The target was methylated-DNA--[protein]-cysteine S-methyltransferase from Methanosarcinales, an enzyme that repairs alkylated DNA. Its binding site comprised a strand near the amino terminus, a neighbouring helix and the surrounding loops. The binder was an 83-residue minibinder.

Target sequence: MRYTLSTDTLTVTVTLDHSIVKKVTLREADQSVEDVVESGVDLLDEISAYLNGGRVDFSRYAVDLEGLTDFQRRVLGKVRQIPYGVVVTYGTLARELQTSPRAIGNALSRNPAPIVIPCHRVIGKHGIGGFTSGVAIKEHLLQIEGISIDPSSNK

Starting binder sequence: ERRYRVYSVSREVLMPARDGDEESLERARRRLEKMSRRELRSALYIARVARRAARRYRGPSPEEAFYRELKRIIEEILRERRR

Backbone model:
Amino acid sequence: MRYTLSTDTLTVTVTLDHSIVKKVTLREADQSVEDVVESGVDLLDEISAYLNGGRVDFSRYAVDLEGLTDFQRRVLGKVRQIPYGVVVTYGTLARELQTSPRAIGNALSRNPAPIVIPCHRVIGKHGIGGFTSGVAIKEHLLQIEGISIDPSSNK
Amino acid sequence: ERRYRVYSVSREVLMPARDGDEESLERARRRLEKMSRRELRSALYIARVARRAARRYRGPSPEEAFYRELKRIIEEILRERRR
């Protein structure tokens, strides 16, 4: 089943197979979405709460990681442990997994389910870093969690 | 494919203040009283789901209590408008 929900700023599409999250896609909202308030699907209700500033732990949702390497699965597993409102750096994860920050970034780009696997909580030492759905969306997710990223601390 | 729209409600309405729940609830009440019935129904839905999520996250907590009180305030405003 494929579900789409939107706020004024963000559109989220979720693909579920029974209780397993297959894919989450993020894009900037367009303004043609019909008004429907309640979904009756726990994951969609919790994403709705999250987008409106609620503290949600998505770690209870199973995500299909088929097609990812063992290394990529380990990276995403570590990312799932980052709490709401907390950020870590690519360098910190790289040290923990005995790899390079670039390898961490490549693994995060393969995340099939952003928000549910909170890869937006991984940032660069000197800035926000990259994001597959665009840096503006990453910044928005961090702002939802009460996190502001200063573009430059060395200036 | 099912399409859903969730109205964005200000963080100030839905998030506890760092220093105290009572100040957060006062700010929330003032903003809620300015909302339309449609906006209030959306805020009510969000408060219900956020309360449930907060309880799952940390059990009974200040966040869960905040959303419980927010729900009561919204219901009160909607009731008053029906008279």

At the start, the binder's first strand paired with target Arg2, Thr4 and Ser6, while its third helix lay along the target helix bearing Asp45, Glu46, Ser48, Ala49 and Asn52. All structures and binding effects here were computed, and only experiments could confirm them.

The first variant changed binder serine 10 to leucine and glutamate 12 to isoleucine, and its predicted binding was on par with that of the parent, meaning the best design so far. Neither position, both in the first helix, had held a steady target contact. Leu10 now grazed target Asn52, while Ile12 remained disengaged, so the added hydrophobic surface apparently found little to cover. The starting design remained the parent.

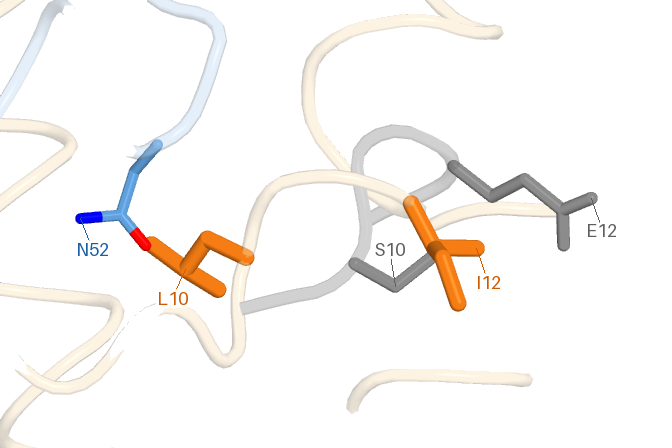
Serine 10 to leucine and glutamate 12 to isoleucine, with old side chains in gray, new ones in orange and target Asn52 in blue. Only one of the repeated predictions is pictured each time, with dashes for its possible hydrogen bonds; only those that persist from model to model count as bonds in the text.

Changing glutamate 1 to histidine and arginine 56 to lysine was predicted to reduce affinity. In the parent, the terminal Glu1 had touched target Arg2 and hydrogen-bonded to target Thr4. Arg56, in the third helix, had formed a salt bridge with target Glu46, despite the like charge of target Arg60 nearby. The variant could not be placed reliably, so its contacts offered no explanation, and it was discarded.

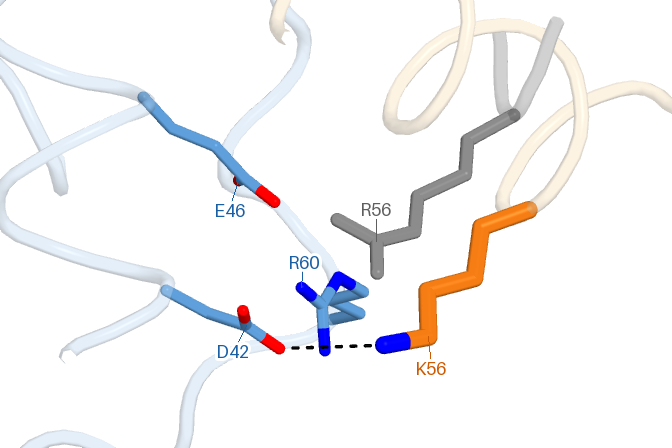
Arginine 56 to lysine, with target Asp42, Glu46 and Arg60.

Grafting alanine 54 to valine onto the parent loosened its modelled grip. Ala54, in the third helix, had only brushed target Arg55. A beta-branched valine generally suits a helix less well than alanine, but without a trustworthy model of the complex this remained conjecture. Alanine was kept.

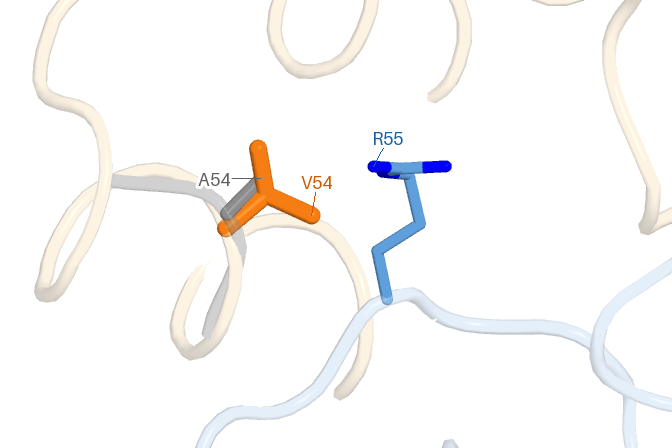
Alanine 54 to valine, with target Arg55.

With tyrosine 4 to isoleucine and valine 9 to leucine, computed binding rose. On the binder strand, Tyr4 had rested against target Leu5, Glu38, Ser39 and Leu44. Ile4, a residue well suited to strands, kept the backbone bond to target Thr4 and met target Tyr3, Val37 and Ser39. In the following loop, Leu9 lost the backbone bond that valine had made to target Asn52. Elsewhere, binder Tyr45 and Tyr57 gained hydrogen bonds to target Ser48 and Glu46, respectively. The comparison could not separate the edits, and both entered the new parent.

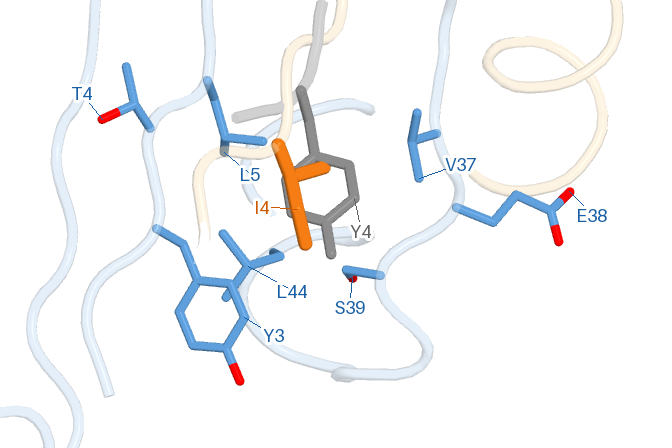
Tyrosine 4 to isoleucine, with target Tyr3, Thr4, Leu5, Val37, Glu38, Ser39 and Leu44.

The next variant carried tyrosine 7 to leucine and arginine 58 to glutamine, and its predicted binding was stronger than the parent's. Loop residue Tyr7 had leaned on target Ser32, Val33 and Glu34, whereas Leu7 merely skimmed target Asn52. In the third helix, Gln58 removed a positive charge from beside target Arg55. The strand also gained backbone bonds, from binder Arg2 to target Thr4 and from binder Ile4 to target Ser6. Reduced repulsion or fuller strand pairing may have helped, and both edits were carried forward.

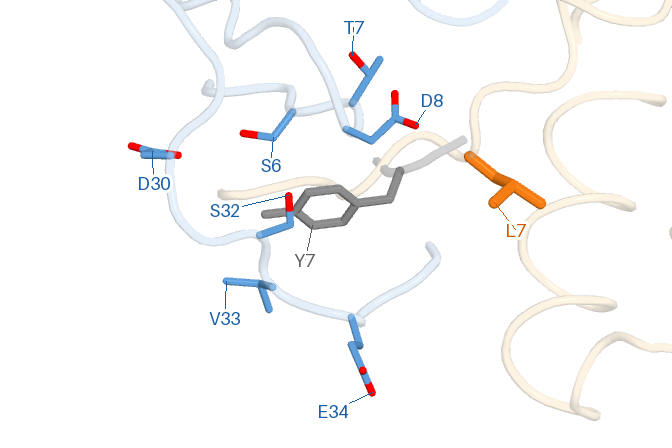
Tyrosine 7 to leucine, with target Ser6, Thr7, Asp8, Asp30, Ser32, Val33 and Glu34.

In the modelled complex, alanine 50 to leucine was an affinity-enhancing edit. Ala50, in the third helix, had scarcely reached target Ala49. The longer leucine settled against it, and neighbouring binder Val49 gained contact with target Ser48. Leucine probably filled space left between the helices by the small alanines, and this variant became the parent.

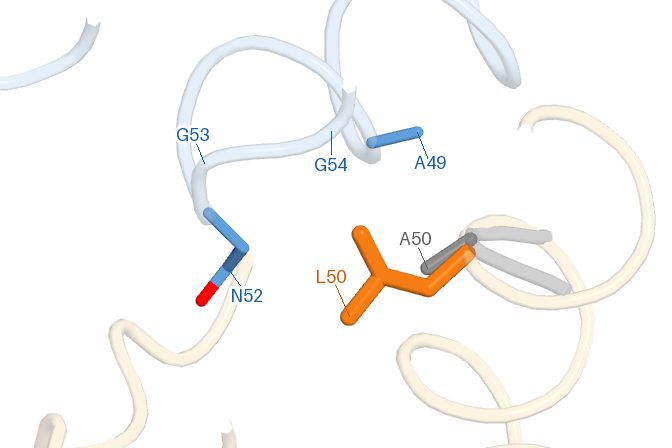
Alanine 50 to leucine, with target Ala49, Asn52, Gly53 and Gly54.

Introducing isoleucine 4 to glutamine and alanine 53 to methionine greatly loosened the predicted grip. Gln4 hydrogen-bonded to target Ser39, but gave up isoleucine's contact with target Leu5 and its backbone bond to target Ser6. In the third helix, Met53 pressed against target Glu46, Ala49 and Val56, where alanine had made only glancing contacts. Poorer strand pairing or crowding between the helices could have been responsible, and neither edit was kept.

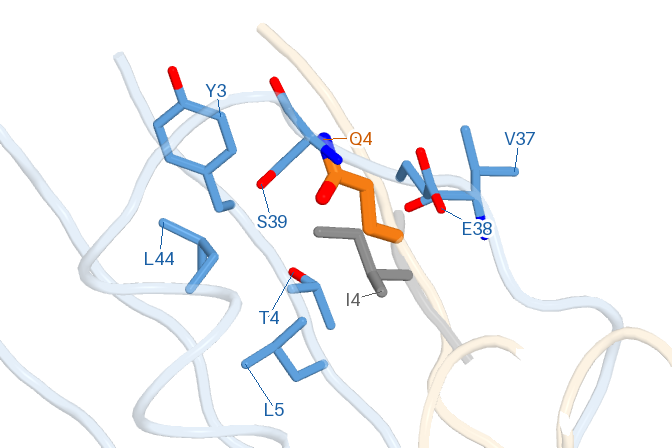
Isoleucine 4 to glutamine, with target Tyr3, Thr4, Leu5, Val37 and Ser39 among the residues shown.

When arginine 2 to glutamine and arginine 5 to asparagine were tried, computed binding dropped. Gln2 preserved the strand's backbone bonds and the contact with target Tyr3. Arg5 had lain against target Val33, formed a salt bridge with target Asp35 and made a backbone bond to target Val36, but the short, neutral Asn5 only grazed that loop. This loss was a plausible cause, although binder Tyr57 also let go of target Glu46. The parent stood.

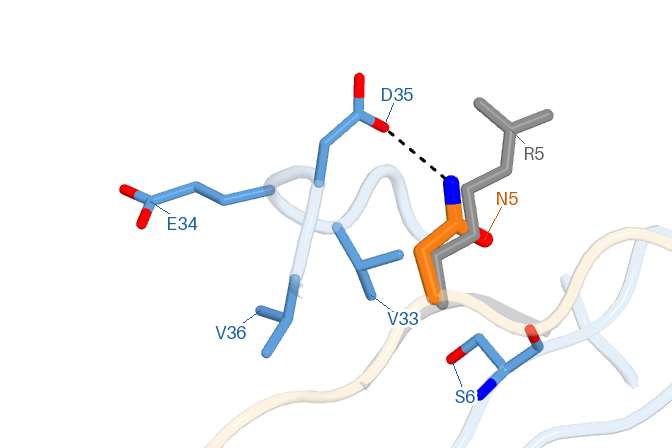
Arginine 5 to asparagine, with target Ser6, Val33, Glu34, Asp35 and Val36.

A variant combining arginine 5 to lysine with leucine 50 to alanine had weaker predicted binding than the parent. Lys5 touched target Val36 but, despite its positive charge, did not retain the salt bridge to target Asp35. Ala50 again hardly reached target Ala49. The binder shifted and lost its backbone bonds to target Thr4. Undoing the favourable leucine probably contributed, leaving lysine's own effect uncertain, and both edits were dropped.

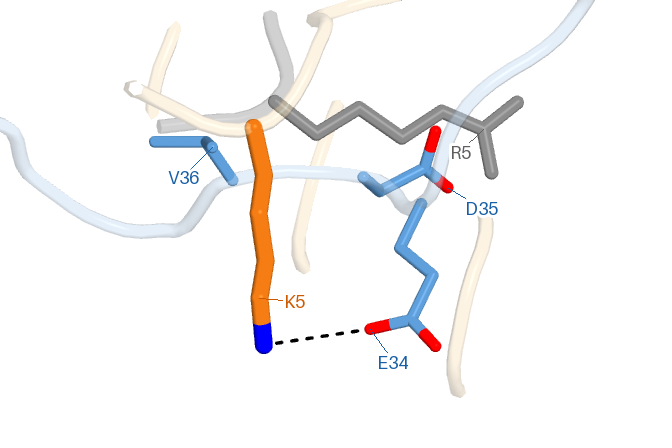
Arginine 5 to lysine, with the old binder overlaid on the new pose beside target Glu34, Asp35 and Val36.

Leucine 7 to methionine was computed to be affinity-neutral. Both residues bonded to target Asn52 through the loop backbone, an interaction that need not depend on the side chain. Elsewhere, binder contacts were gained with target Arg55 and lost with target Asp35 and Glu46, perhaps in balance. Leucine stayed.

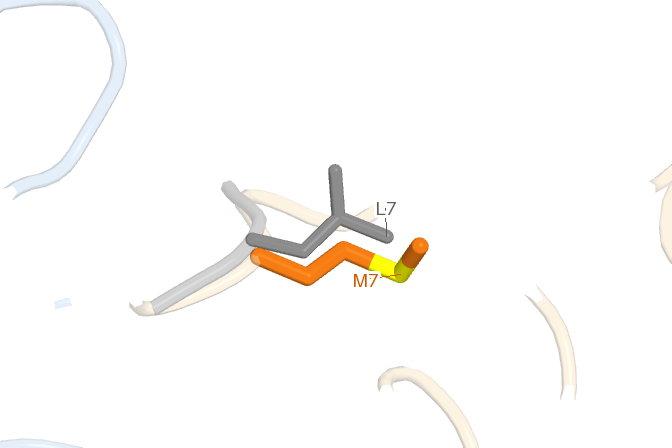
Leucine 7 to methionine, with no target residue near enough to be drawn.

Grafting isoleucine 46 to tyrosine onto the parent sharply weakened its modelled grip. Ile46, in the third helix, had rested on target Asn52, whereas Tyr46 met target Ser48 and Ala49. The binder moved, and its Tyr45 and Val49 both lost hold of target Ser48. The aromatic ring was probably too large for this closely fitted spot, and the edit was rejected.

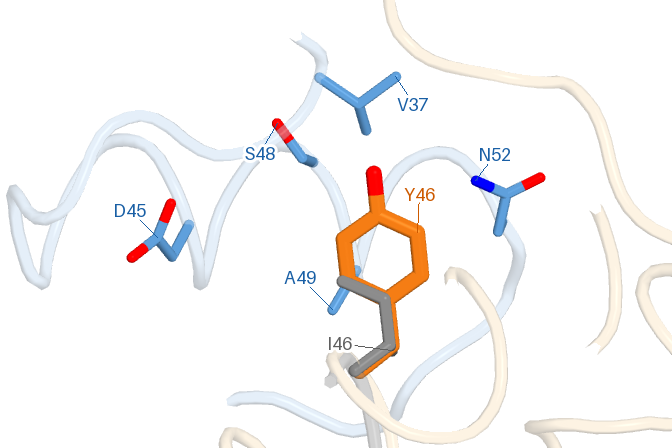
Isoleucine 46 to tyrosine, with the old binder overlaid on the new pose beside target Val37, Asp45, Ser48, Ala49 and Asn52.

With arginine 5 to proline and arginine 56 to tyrosine, predicted binding fell steeply. Pro5 touched target Glu34 and Asp35, and Tyr56 lay against target Arg60, but the salt bridges to target Asp35 and Glu46 were gone. The backbone bond to target Val36 also disappeared, consistent with proline's lack of an amide hydrogen, and the binder shifted. Either edit could have done the damage, and neither was retained.

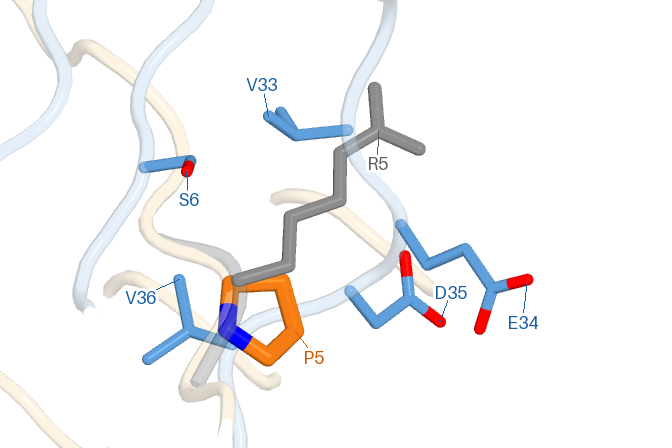
Arginine 5 to proline, with target Ser6, Val33, Glu34, Asp35 and Val36.

The variant returning leucine 9 to valine was predicted to bind far more weakly than the parent. Leu9 had by now acquired a backbone bond to target Asn52, and valine kept it, so local contacts did not explain the result. Farther away, binder Tyr45 and Val49 lost interactions with target Ser48, and binder Tyr57 lost its hydrogen bond to target Glu46. Leucine may have helped position the third helix indirectly, and it was kept.

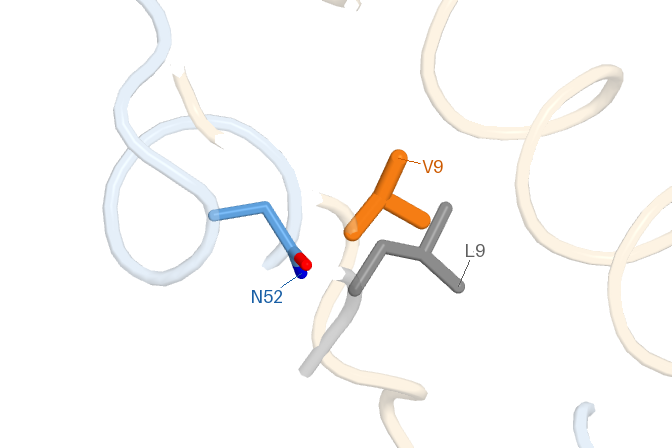
Leucine 9 to valine, with target Asn52.

Together, valine 49 to alanine and leucine 50 to alanine were strongly affinity-reducing in the modelled complex. Binder Val49 had spanned target Asp45, Ser48 and Ala49, but its replacement held only the aspartate, while binder Ala50 made little contact with target Ala49. The binder shifted, and its Leu7 lost the bond to target Asn52. Shortening both side chains probably hollowed out the interface between the helices, and the parent was retained.

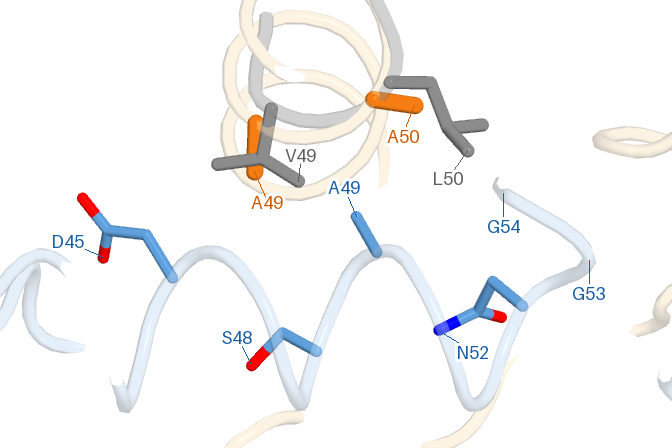
Valine 49 to alanine and leucine 50 to alanine, with target Asp45, Ser48, Ala49, Asn52, Gly53 and Gly54.

Adding serine 10 to leucine and isoleucine 46 to valine improved the parent's predicted grip. Ser10 had lacked a lasting contact, whereas Leu10 lay against target Asn52 and hydrogen-bonded to it through the backbone. The smaller Val46 preserved isoleucine's contact with the same asparagine. Because Leu10 had brought no clear gain alongside Ile12 in the starting design, the benefit could have come from valine, the altered surroundings or the combination. Both edits were carried forward.

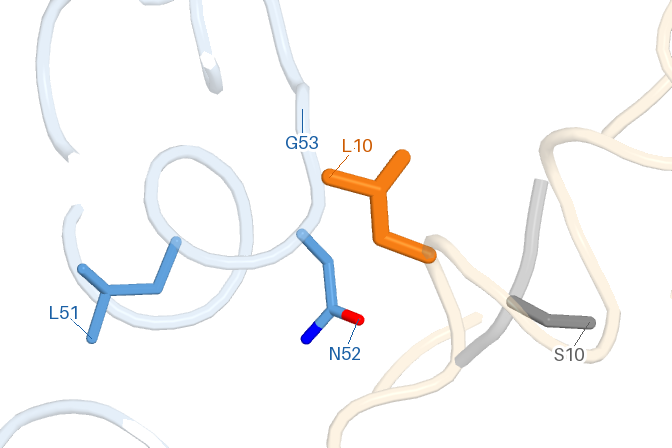
Serine 10 to leucine, with target Leu51, Asn52 and Gly53.

When arginine 2 to tyrosine and tyrosine 45 to arginine were tried, computed binding dropped sharply. Tyr2 maintained strand pairing but lost arginine's hydrogen bonds to the backbone of target Glu38 and Ser39. In the third helix, Tyr45 had touched target Val37 and hydrogen-bonded to target Asp45 and Ser48. Arg45 formed a salt bridge with that aspartate but abandoned the valine and serine. The binder shifted, separating its Leu10 and Val46 from target Asn52. The new charge pair apparently could not offset the combined losses, and the variant was discarded.

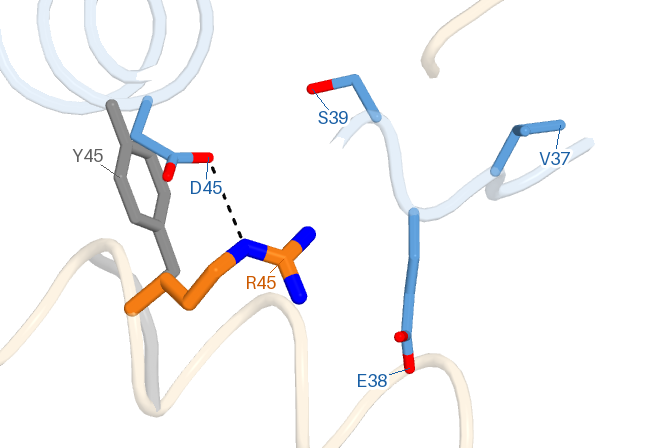
Tyrosine 45 to arginine, with the old binder overlaid on the new pose beside target Val37, Glu38, Ser39 and Asp45.

The best design overall therefore differed from the start by Ile4, Leu7, Leu9, Leu10, Val46, Leu50 and Gln58. Its interface was modelled with confidence, and its predicted binding was far better than that of the starting design.

Final binder sequence: ERRIRVLSLLREVLMPARDGDEESLERARRRLEKMSRRELRSALYVARVLRRAARRYQGPSPEEAFYRELKRIIEEILRERRR

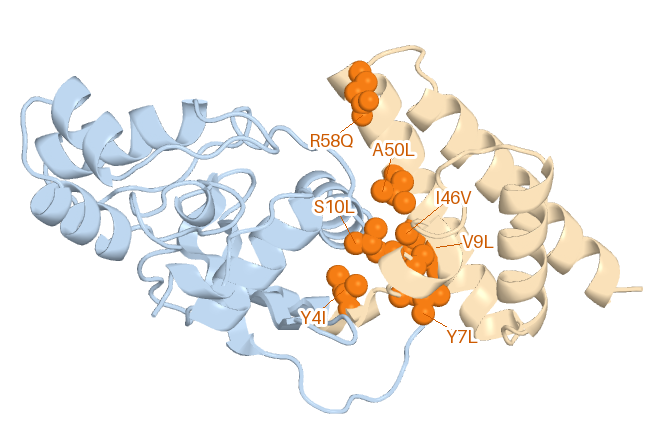
The final complex, with the target in pale blue, the binder in pale orange and side chains that differ from the start as orange spheres.

The predictions favoured a binder strand whose positions 2, 4 and 6 paired with the backbone of target Arg2, Thr4 and Ser6, with isoleucine at binder position 4 and arginines at 2 and 5. Against the target helix, they favoured aliphatic side chains of fitting size: a compact one at binder position 46, valine at 49 and leucine at 50. Around these, binder Tyr45 bonded to target Asp45 and Ser48, binder Arg52 paired with target Asp45, and binder Arg56 and Tyr57 engaged target Glu46. Binder leucines 7, 9 and 10 held target Asn52 through their backbones, and neutral Gln58 avoided a like charge beside target Arg55.

Leucine at binder positions 9 and 50 had the clearest support from single edits, while most other preferences rested on paired edits or contacts alone. The predictions disfavoured tyrosine at 46 and valine at 9 or 54, as well as combinations that shrank positions 49 and 50, weakened strand pairing or removed the arginines facing the target's acidic residues.